# Reading a nanobody interface on a bacterial thioesterase

The surface this binder covers has two parts: a stretch of β-strands with the target's N-terminus close by, and a helix near its C-terminus. The target is a thioesterase from Gammaproteobacteria, possibly one domain of a larger protein, and the binder is a 113-residue nanobody. All structures here are computed, so every effect on binding is a prediction, not a measurement.

Target sequence: MYSQTIQPRFNETDALGHINNTVVAAWFEGCRDPLFRLFTPELNPAQWRLILAKFSVEFHAELFYGEPVEIRTWVSRVGTSSFDVSQQAWQLGKHCASGVAVMVHYDFNAKQSAALTETLKAQLLAL

Starting nanobody: QVQLQESGGGLVQPGGSLRLSCAASGTDIRLNLMGWYRQAPGKERELVASINSDGYTAYAESVEGRFTISRDNVKNTLYLQMNSLKPEDTAMYYCRDFNEDSWGQGTQVTVSS

Co-folded model of the target and the binder:
Amino acid sequence: MYSQTIQPRFNETDALGHINNTVVAAWFEGCRDPLFRLFTPELNPAQWRLILAKFSVEFHAELFYGEPVEIRTWVSRVGTSSFDVSQQAWQLGKHCASGVAVMVHYDFNAKQSAALTETLKAQLLAL
Amino acid sequence: QVQLQESGGGLVQPGGSLRLSCAASGTDIRLNLMGWYRQAPGKERELVASINSDGYTAYAESVEGRFTISRDNVKNTLYLQMNSLKPEDTAMYYCRDFNEDSWGQGTQVTVSS
Repeated sequence: MYSQTIQPRFNETDALGHINNTVVAAWFEGCRDPLFRLFTPELNPAQWRLILAKFSVEFHAELFYGEPVEIRTWVSRVGTSSFDVSQQAWQLGKHCASGVAVMVHYDFNAKQSAALTETLKAQLLAL
Repeated sequence: QVQLQESGGGLVQPGGSLRLSCAASGTDIRLNLMGWYRQAPGKERELVASINSDGYTAYAESVEGRFTISRDNVKNTLYLQMNSLKPEDTAMYYCRDFNEDSWGQGTQVTVSS
């Protein structure tokens, strides 16, 4: 598990004075770079090896402007060629949101999924 | 010197349950990434489950929802609760400390009718 701190921006608030729910998905995506580097160390899009097959976000409490948000990221499932990235948003010690992204290891040249080696699985788990 | 010793394997019917234990010495498992692997005859060892120092868990797709990894930090012991066992779960099961790159000797699990 690794964590990253996000400073909410004023333009991320909604008309109700809370952080817009759609922003949380963007925060989760932006916190996956350490994971992406295991497959594409330079983060070069021409050498990309991952497809996002599905993601979901659940909201448990409101997030507010003016206080930092901690994004926690870990791998929660490993399959033959896919894995789940689980994420949480925490603010002021409160678990405000949860996310799961299903990532597929993919060979864009061969246009097919690629197996996760046991080495890659161990690296994903050690993040 | 790190030592990992598995126990709790045996013969069980399909649909049955079994709990594996891994007693650790020479390492503090609460600080480490710990895991269970299995090896069926003629196959490579594969990851089954892991638990990190923060208590977050991961599972192989083949065992998700059926197996639960846990630890007792006081006893310095790692567990694998295996429910709804299937014949394809038949394997030698190994405990691993990822930080020490250490393995136990294994415990056999056999699921047959």

Residues are numbered sequentially along each chain, not by an antibody scheme. Each variant is made from, and compared with, the parent sequence, meaning the best design so far. Substitutions are always in the nanobody.

## CDR2 and the target's strands

What happens when CDR2 receives S50L, N52D and Y56R together? The binder's Ser50 grazes target Leu125, and its Asn52 grazes target Met1. Its Tyr56 rests against target Met1 and Trp74 and hydrogen-bonds to Gln88.

The variant underperforms badly in silico, and the starting design remains the parent sequence. No reliable binding mode emerges. Losing the tyrosine ring is a plausible cause, but the three substitutions cannot be separated here.

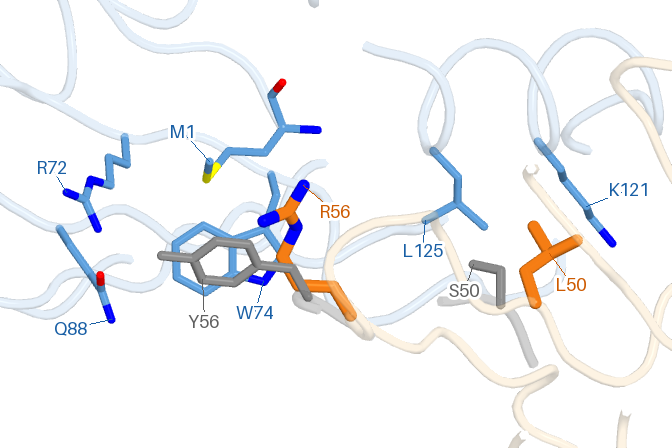
Y56R and S50L with target Met1, Trp74, Gln88 and Leu125, showing old side chains in gray, new ones in orange and target residues in blue. Dashes in these pictures mark polar contacts in a single prediction; the text goes by what most predictions agree on, which may be fewer bonds.

How does T57P fare? The binder's Thr57, in CDR2, lightly brushes target Trp74, Val75 and Ser76.

The modelled interface improves, and T57P enters the parent sequence. Pro57 brushes the same residues, so contacts do not explain the gain. Proline restricts the backbone and may hold this segment in a shape that suits the target strand.

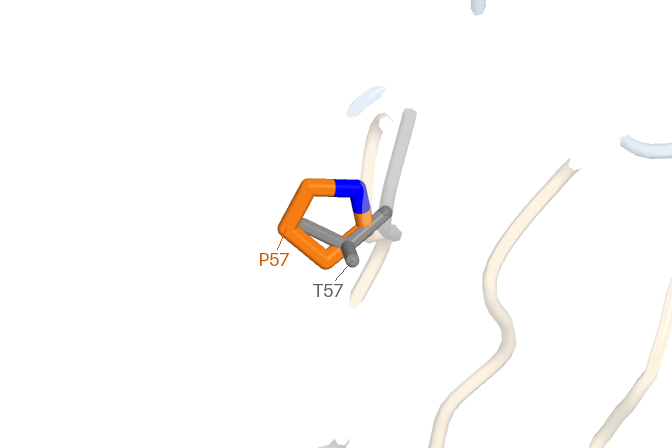
Close-up of T57P, with no target residue near enough to be drawn.

What does Y56K do on its own? It puts a flexible, positive side chain where the binder's Tyr56 meets target Met1, Trp74 and Gln88.

This substitution is predicted to impair binding severely and is dropped. The nanobody can no longer be placed with confidence. Lysine probably cannot replace a flat ring against methionine and tryptophan, and nearby target Arg72 may repel its charge.

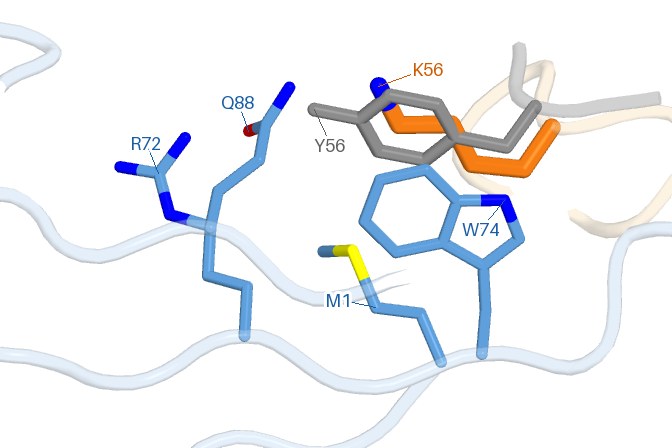
Y56K beside target Met1, Arg72, Trp74 and Gln88.

## CDR1, CDR3 and the helix side

What follows from the charge reversal R30E? The binder's Arg30 lies in CDR1 and has no lasting contact with the target.

The modelled interface deteriorates sharply, so the parent sequence stands. The complex has no dependable arrangement, and no lost contact accounts for that. An indirect effect on loop shape or overall charge is possible.

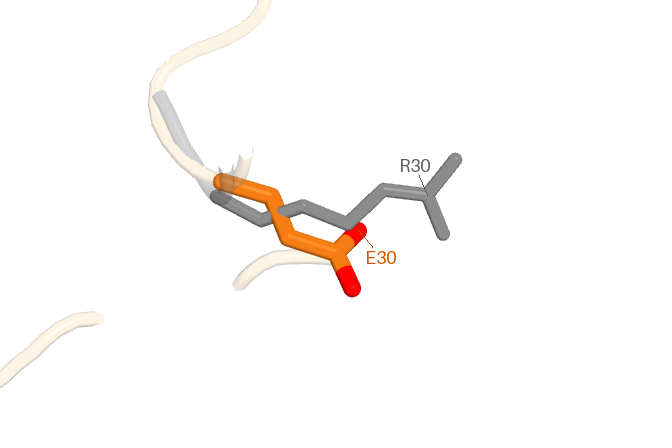
Close-up of R30E, with no target residue within drawing range.

How do L33I, P57G and R96M act in combination? The binder's Leu33, in CDR1, sits against Leu125 and Ala126 of the target helix. Its Pro57 skims the target strand at residues 74 to 76, and its Arg96, in CDR3, skims target Ala122.

In silico, this variant underperforms by a wide margin and is discarded. It yields no trustworthy docking position. Isoleucine branches closer to the backbone than leucine and may fit the helix poorly, while glycine may loosen CDR2, but no single substitution can be blamed.

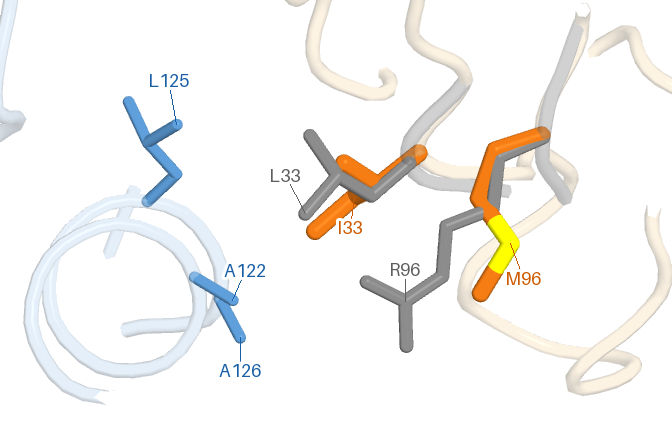
L33I and R96M, overlaid on the parent's pose, near target Ala122, Leu125 and Ala126.

## Polar and charged positions across the loops

What is the effect of S50E, N52G and P57S? All three CDR2 positions make only glancing contact: Ser50 with target Leu125, Asn52 with target Met1 and Trp74, and Pro57 with target residues 74 to 76.

Together they are predicted to impair binding greatly, and none is kept. The binder's position becomes uncertain. Glutamate would bring a larger, charged group beside a leucine, and the other two substitutions give the backbone more freedom. Either effect could contribute.

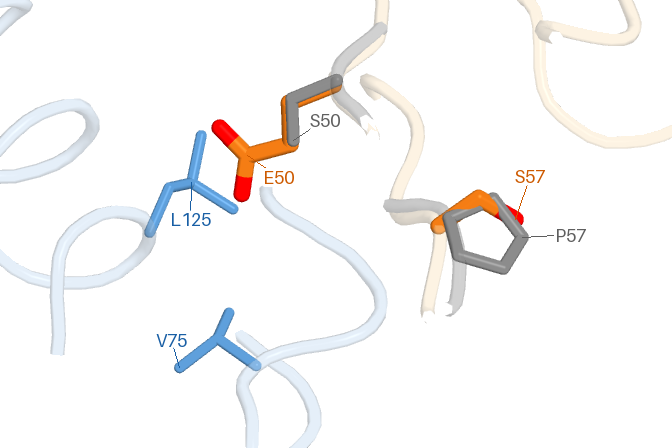
S50E and P57S, superimposed on the parent's pose, with target Val75 and Leu125.

What happens with D28S, R30E and E100R? The binder's Asp28 and Arg30 are in CDR1 and its Glu100 is in CDR3, and none touches the target consistently.

This variant outperforms the parent sequence in silico, and all three substitutions are carried forward. The new side chains make no persistent target contact either, so the gain is unexplained. R30E was strongly unfavorable alone, which shows that its effect depends on context. Its companions may rebalance charge across the loops, though neither can be credited individually.

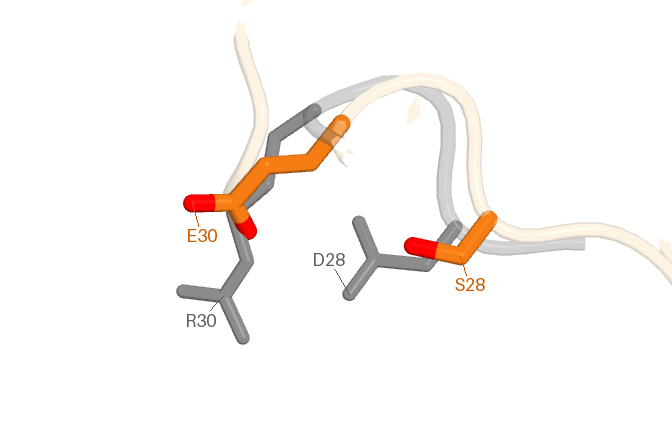
Close-up of D28S and R30E, with no target residue close enough to appear.

## The Trp74 patch and the Leu125 patch

How does the interface respond to Y56L, P57R and Y59P? The binder's Tyr56 lies against target Met1 and Trp74, and now hydrogen-bonds to Arg72 as well as Gln88. Its Pro57 lightly touches the target strand, and its Tyr59 forms backbone-to-backbone hydrogen bonds with target Ser76 and Val78.

The modelled interface deteriorates drastically, leaving the parent sequence unchanged. No convincing complex forms. Proline has no backbone NH to donate, so it could disrupt the pairing at position 59. The ring at 56 and the proline at 57 also disappear, and their shares cannot be told apart.

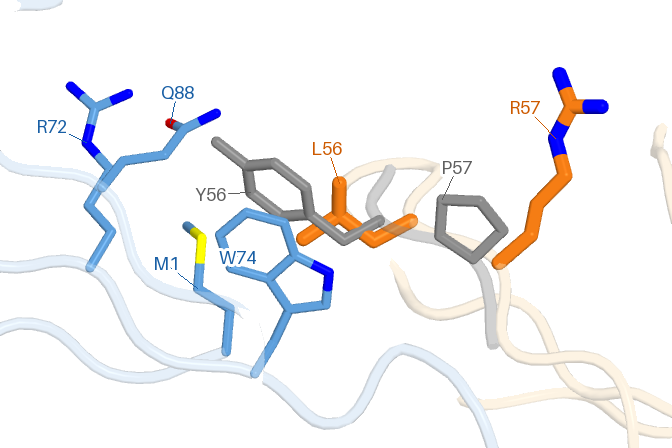
Y56L and P57R with target Met1, Arg72, Trp74 and Gln88.

What does L33Y do at the helix? It exchanges the binder's Leu33, which leans on target Leu125 and Ala126, for a larger aromatic residue.

A large loss of binding is predicted, so leucine stays. The variant has no well-defined placement on the target. The space against the helix may be too tight for a long, rigid ring with a polar tip.

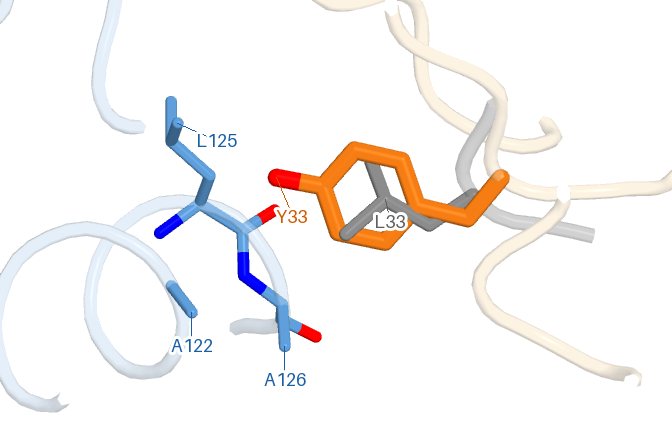
L33Y next to target Ala122, Leu125 and Ala126.

What comes of Y56F? It removes only the hydroxyl from the binder's Tyr56, which contacts target Met1 and Trp74 and hydrogen-bonds to Arg72 and Gln88.

The variant performs about the same in silico, and the parent sequence keeps tyrosine. Phe56 still lies against Met1 and Trp74, but the hydrogen bonds are gone. This suggests that the ring supplies most of the benefit, perhaps because polar groups can bond to water about as well as to each other.

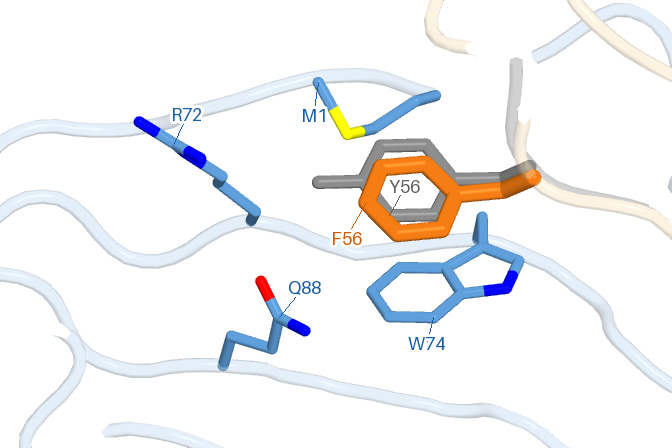
Y56F among target Met1, Arg72, Trp74 and Gln88.

How does L33N compare with the parent sequence? Asparagine is branched much like the binder's Leu33, but offers an amide to target Leu125 and Ala126.

It underperforms heavily in silico and is not retained. The binding mode is unresolved. These nonpolar target side chains give an amide no hydrogen-bond partner to replace water. Taken with L33Y, the result suggests that the site needs both hydrophobic character and a suitable size.

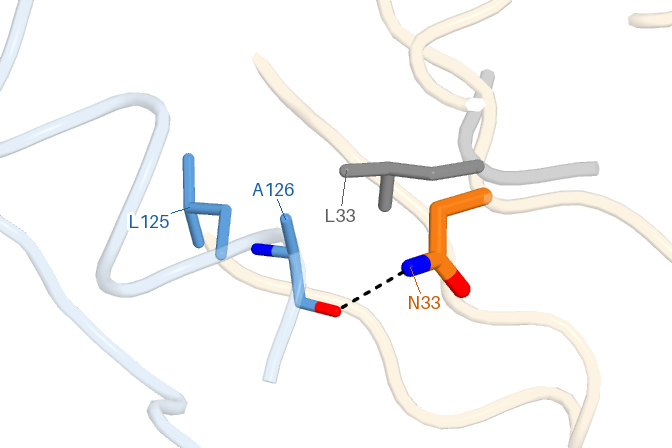
L33N facing target Leu125 and Ala126.

What does Y56I do? It places a branched aliphatic residue where the binder's Tyr56 covers target Met1 and Trp74 and bonds to Arg72 and Gln88.

The modelled interface deteriorates markedly, and Tyr56 is kept. No credible pose remains. Since phenylalanine is tolerated, hydrophobicity alone seems insufficient: isoleucine lacks the reach and flat face of a ring.

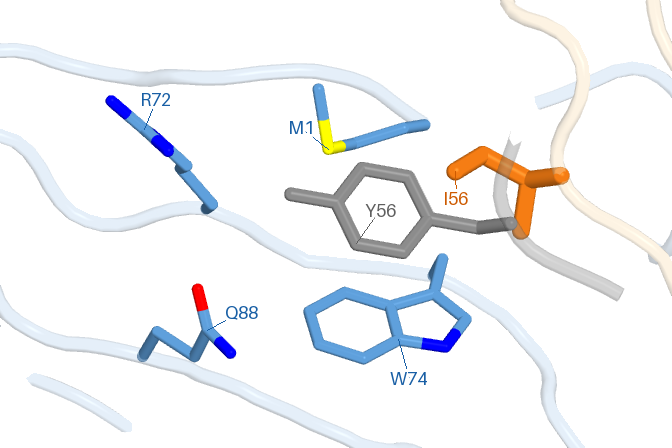
Y56I alongside target Met1, Arg72, Trp74 and Gln88.

## Around Met1 and across the binding face

What is the result of D54E? The binder's Asp54, in CDR2, rests on target Met1, and glutamate carries the same charge one methylene farther out.

The substitution is predicted to improve binding and joins the parent sequence. Glu54 also rests on Met1 and gains no new partner. Its extra length may fit the methionine better or let the charge sit more freely in water, but the contacts do not settle this.

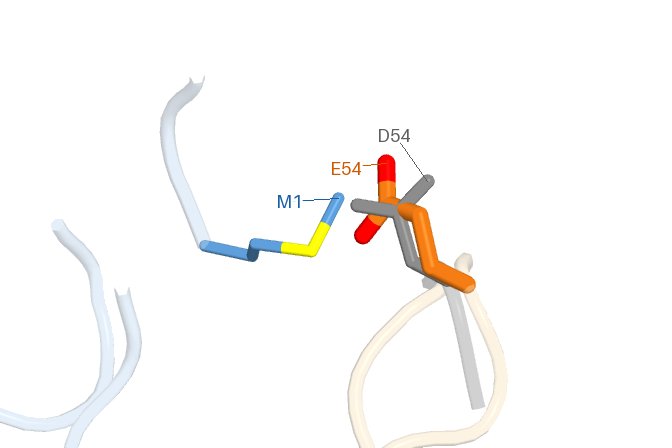
D54E beside target Met1.

How do L33I, Y59I and F98S fare together? On the target helix, the binder's Leu33 contacts Leu125 and Ala126, and its CDR3 residue Phe98 contacts Ala122. Its Tyr59 pairs through the backbone with target Ser76 and Val78.

The variant falls far short of the parent sequence in silico and is set aside. Ile59 preserves the backbone bonds and adds contact with target Arg77. However, Ile33 reaches only Ala126, and Ser98 has no stable contact. Reduced hydrophobic coverage of the helix is a likely reason, although the individual substitutions are not isolated.

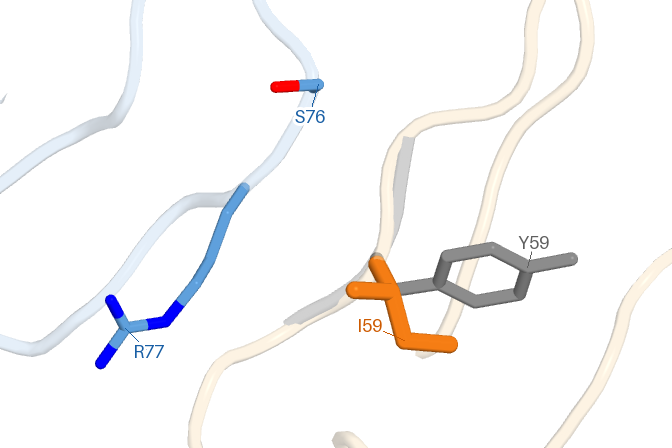
Y59I with target Ser76 and Arg77.

What does N52T change? The binder's Asn52, in CDR2, only just reaches target Met1.

The modelled interface deteriorates, though not drastically, and asparagine stays. Thr52 makes the same faint contact, so the explanation may lie within the nanobody. Asparagine often supports turns through local hydrogen bonds, which threonine might not reproduce.

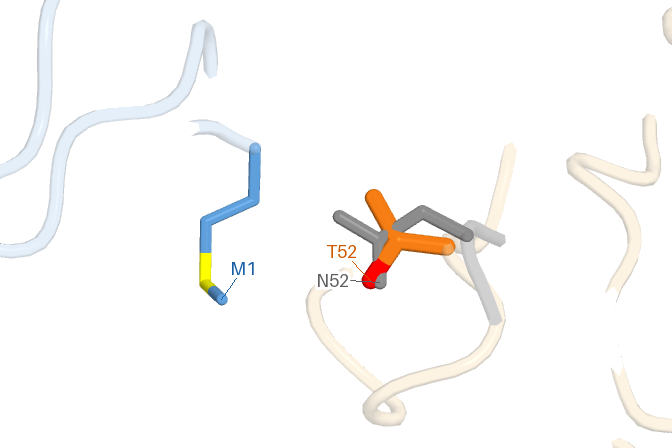
N52T near target Met1.

What does S50L do by itself? The binder's Ser50 grazes target Leu125, and leucine would put a larger hydrophobic group there.

It is predicted to impair binding severely, so serine is retained. The nanobody finds no secure position. Both leucine and, in a combined variant, glutamate accompany large losses here, which suggests there is little room for a bigger side chain.

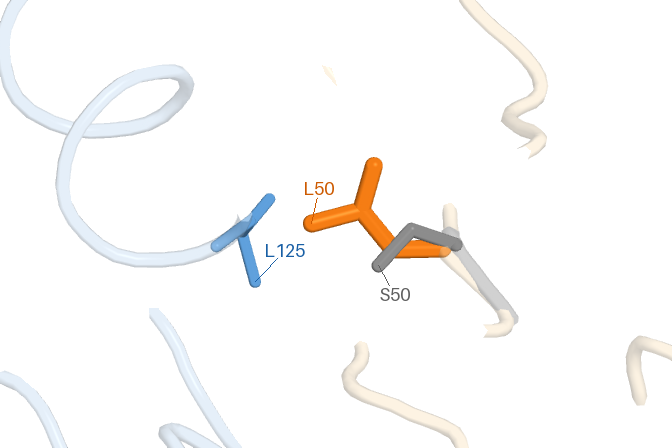
S50L, laid over the parent's pose, with target Leu125.

How does Y56T perform? Threonine keeps a hydroxyl but lacks the ring of the binder's Tyr56, which contacts target Met1 and Trp74 and bonds to Arg72 and Gln88.

This variant strongly underperforms in silico and is not adopted. Its docking geometry is unreliable. Threonine is probably too short to reach the same polar partners or cover the tryptophan, consistent with a need for an aromatic residue.

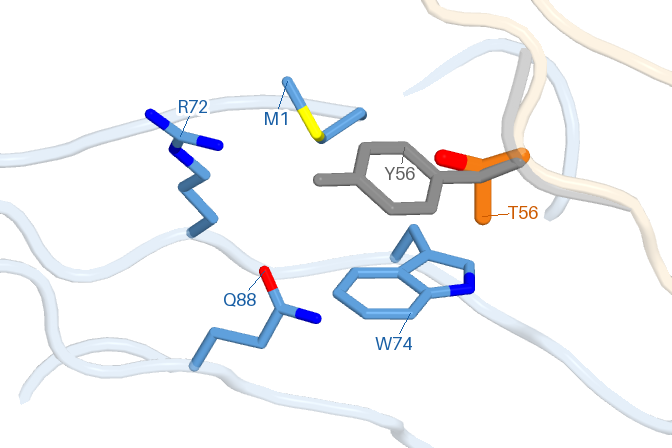
Y56T with target Met1, Arg72, Trp74 and Gln88.

## What this surface asks of a binder

The best design carries D28S, R30E, D54E, T57P and E100R. It far outperforms the starting nanobody in silico, and its interface is modelled with confidence.

Final nanobody: QVQLQESGGGLVQPGGSLRLSCAASGTSIELNLMGWYRQAPGKERELVASINSEGYPAYAESVEGRFTISRDNVKNTLYLQMNSLKPEDTAMYYCRDFNRDSWGQGTQVTVSS

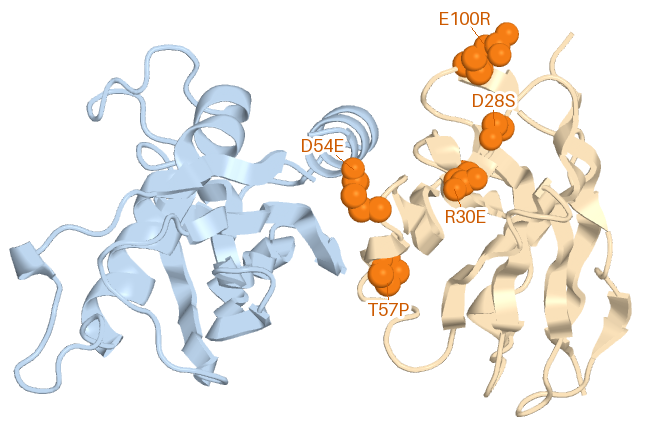
The whole final complex, with the target in pale blue, the binder in pale orange and side chains that differ from the start as orange spheres.

Against target Met1 and Trp74, the predictions favor an aromatic ring at binder position 56, either tyrosine or phenylalanine. Against the helix they favor Leu33 on target Leu125 and Ala126, with a small residue such as serine at binder position 50 and, less certainly, Phe98 on target Ala122. Within CDR2 they prefer Asn52, Glu54 and Pro57. The binder's Ser28, Glu30 and Arg100 are supported only as a set.

Backbone bonds and framework residues complete the modelled interface. The binder's Tyr59 and Glu61 hydrogen-bond to the target backbone along residues 76 to 78, and Glu61 forms a salt bridge with target Arg77. The binder's Leu47 contacts target Leu125 and bonds through its backbone to Glu118. These framework positions are untested, as is the binder's Glu64, which touches target Arg77 but lies near the like-charged Asp84.

The predictions argue against non-aromatic residues at binder position 56, bulky or polar replacements at 33, larger side chains at 50 and, tentatively, proline at 59. They favor keeping the hydrophobic contacts and backbone pairing intact while making modest adjustments around them.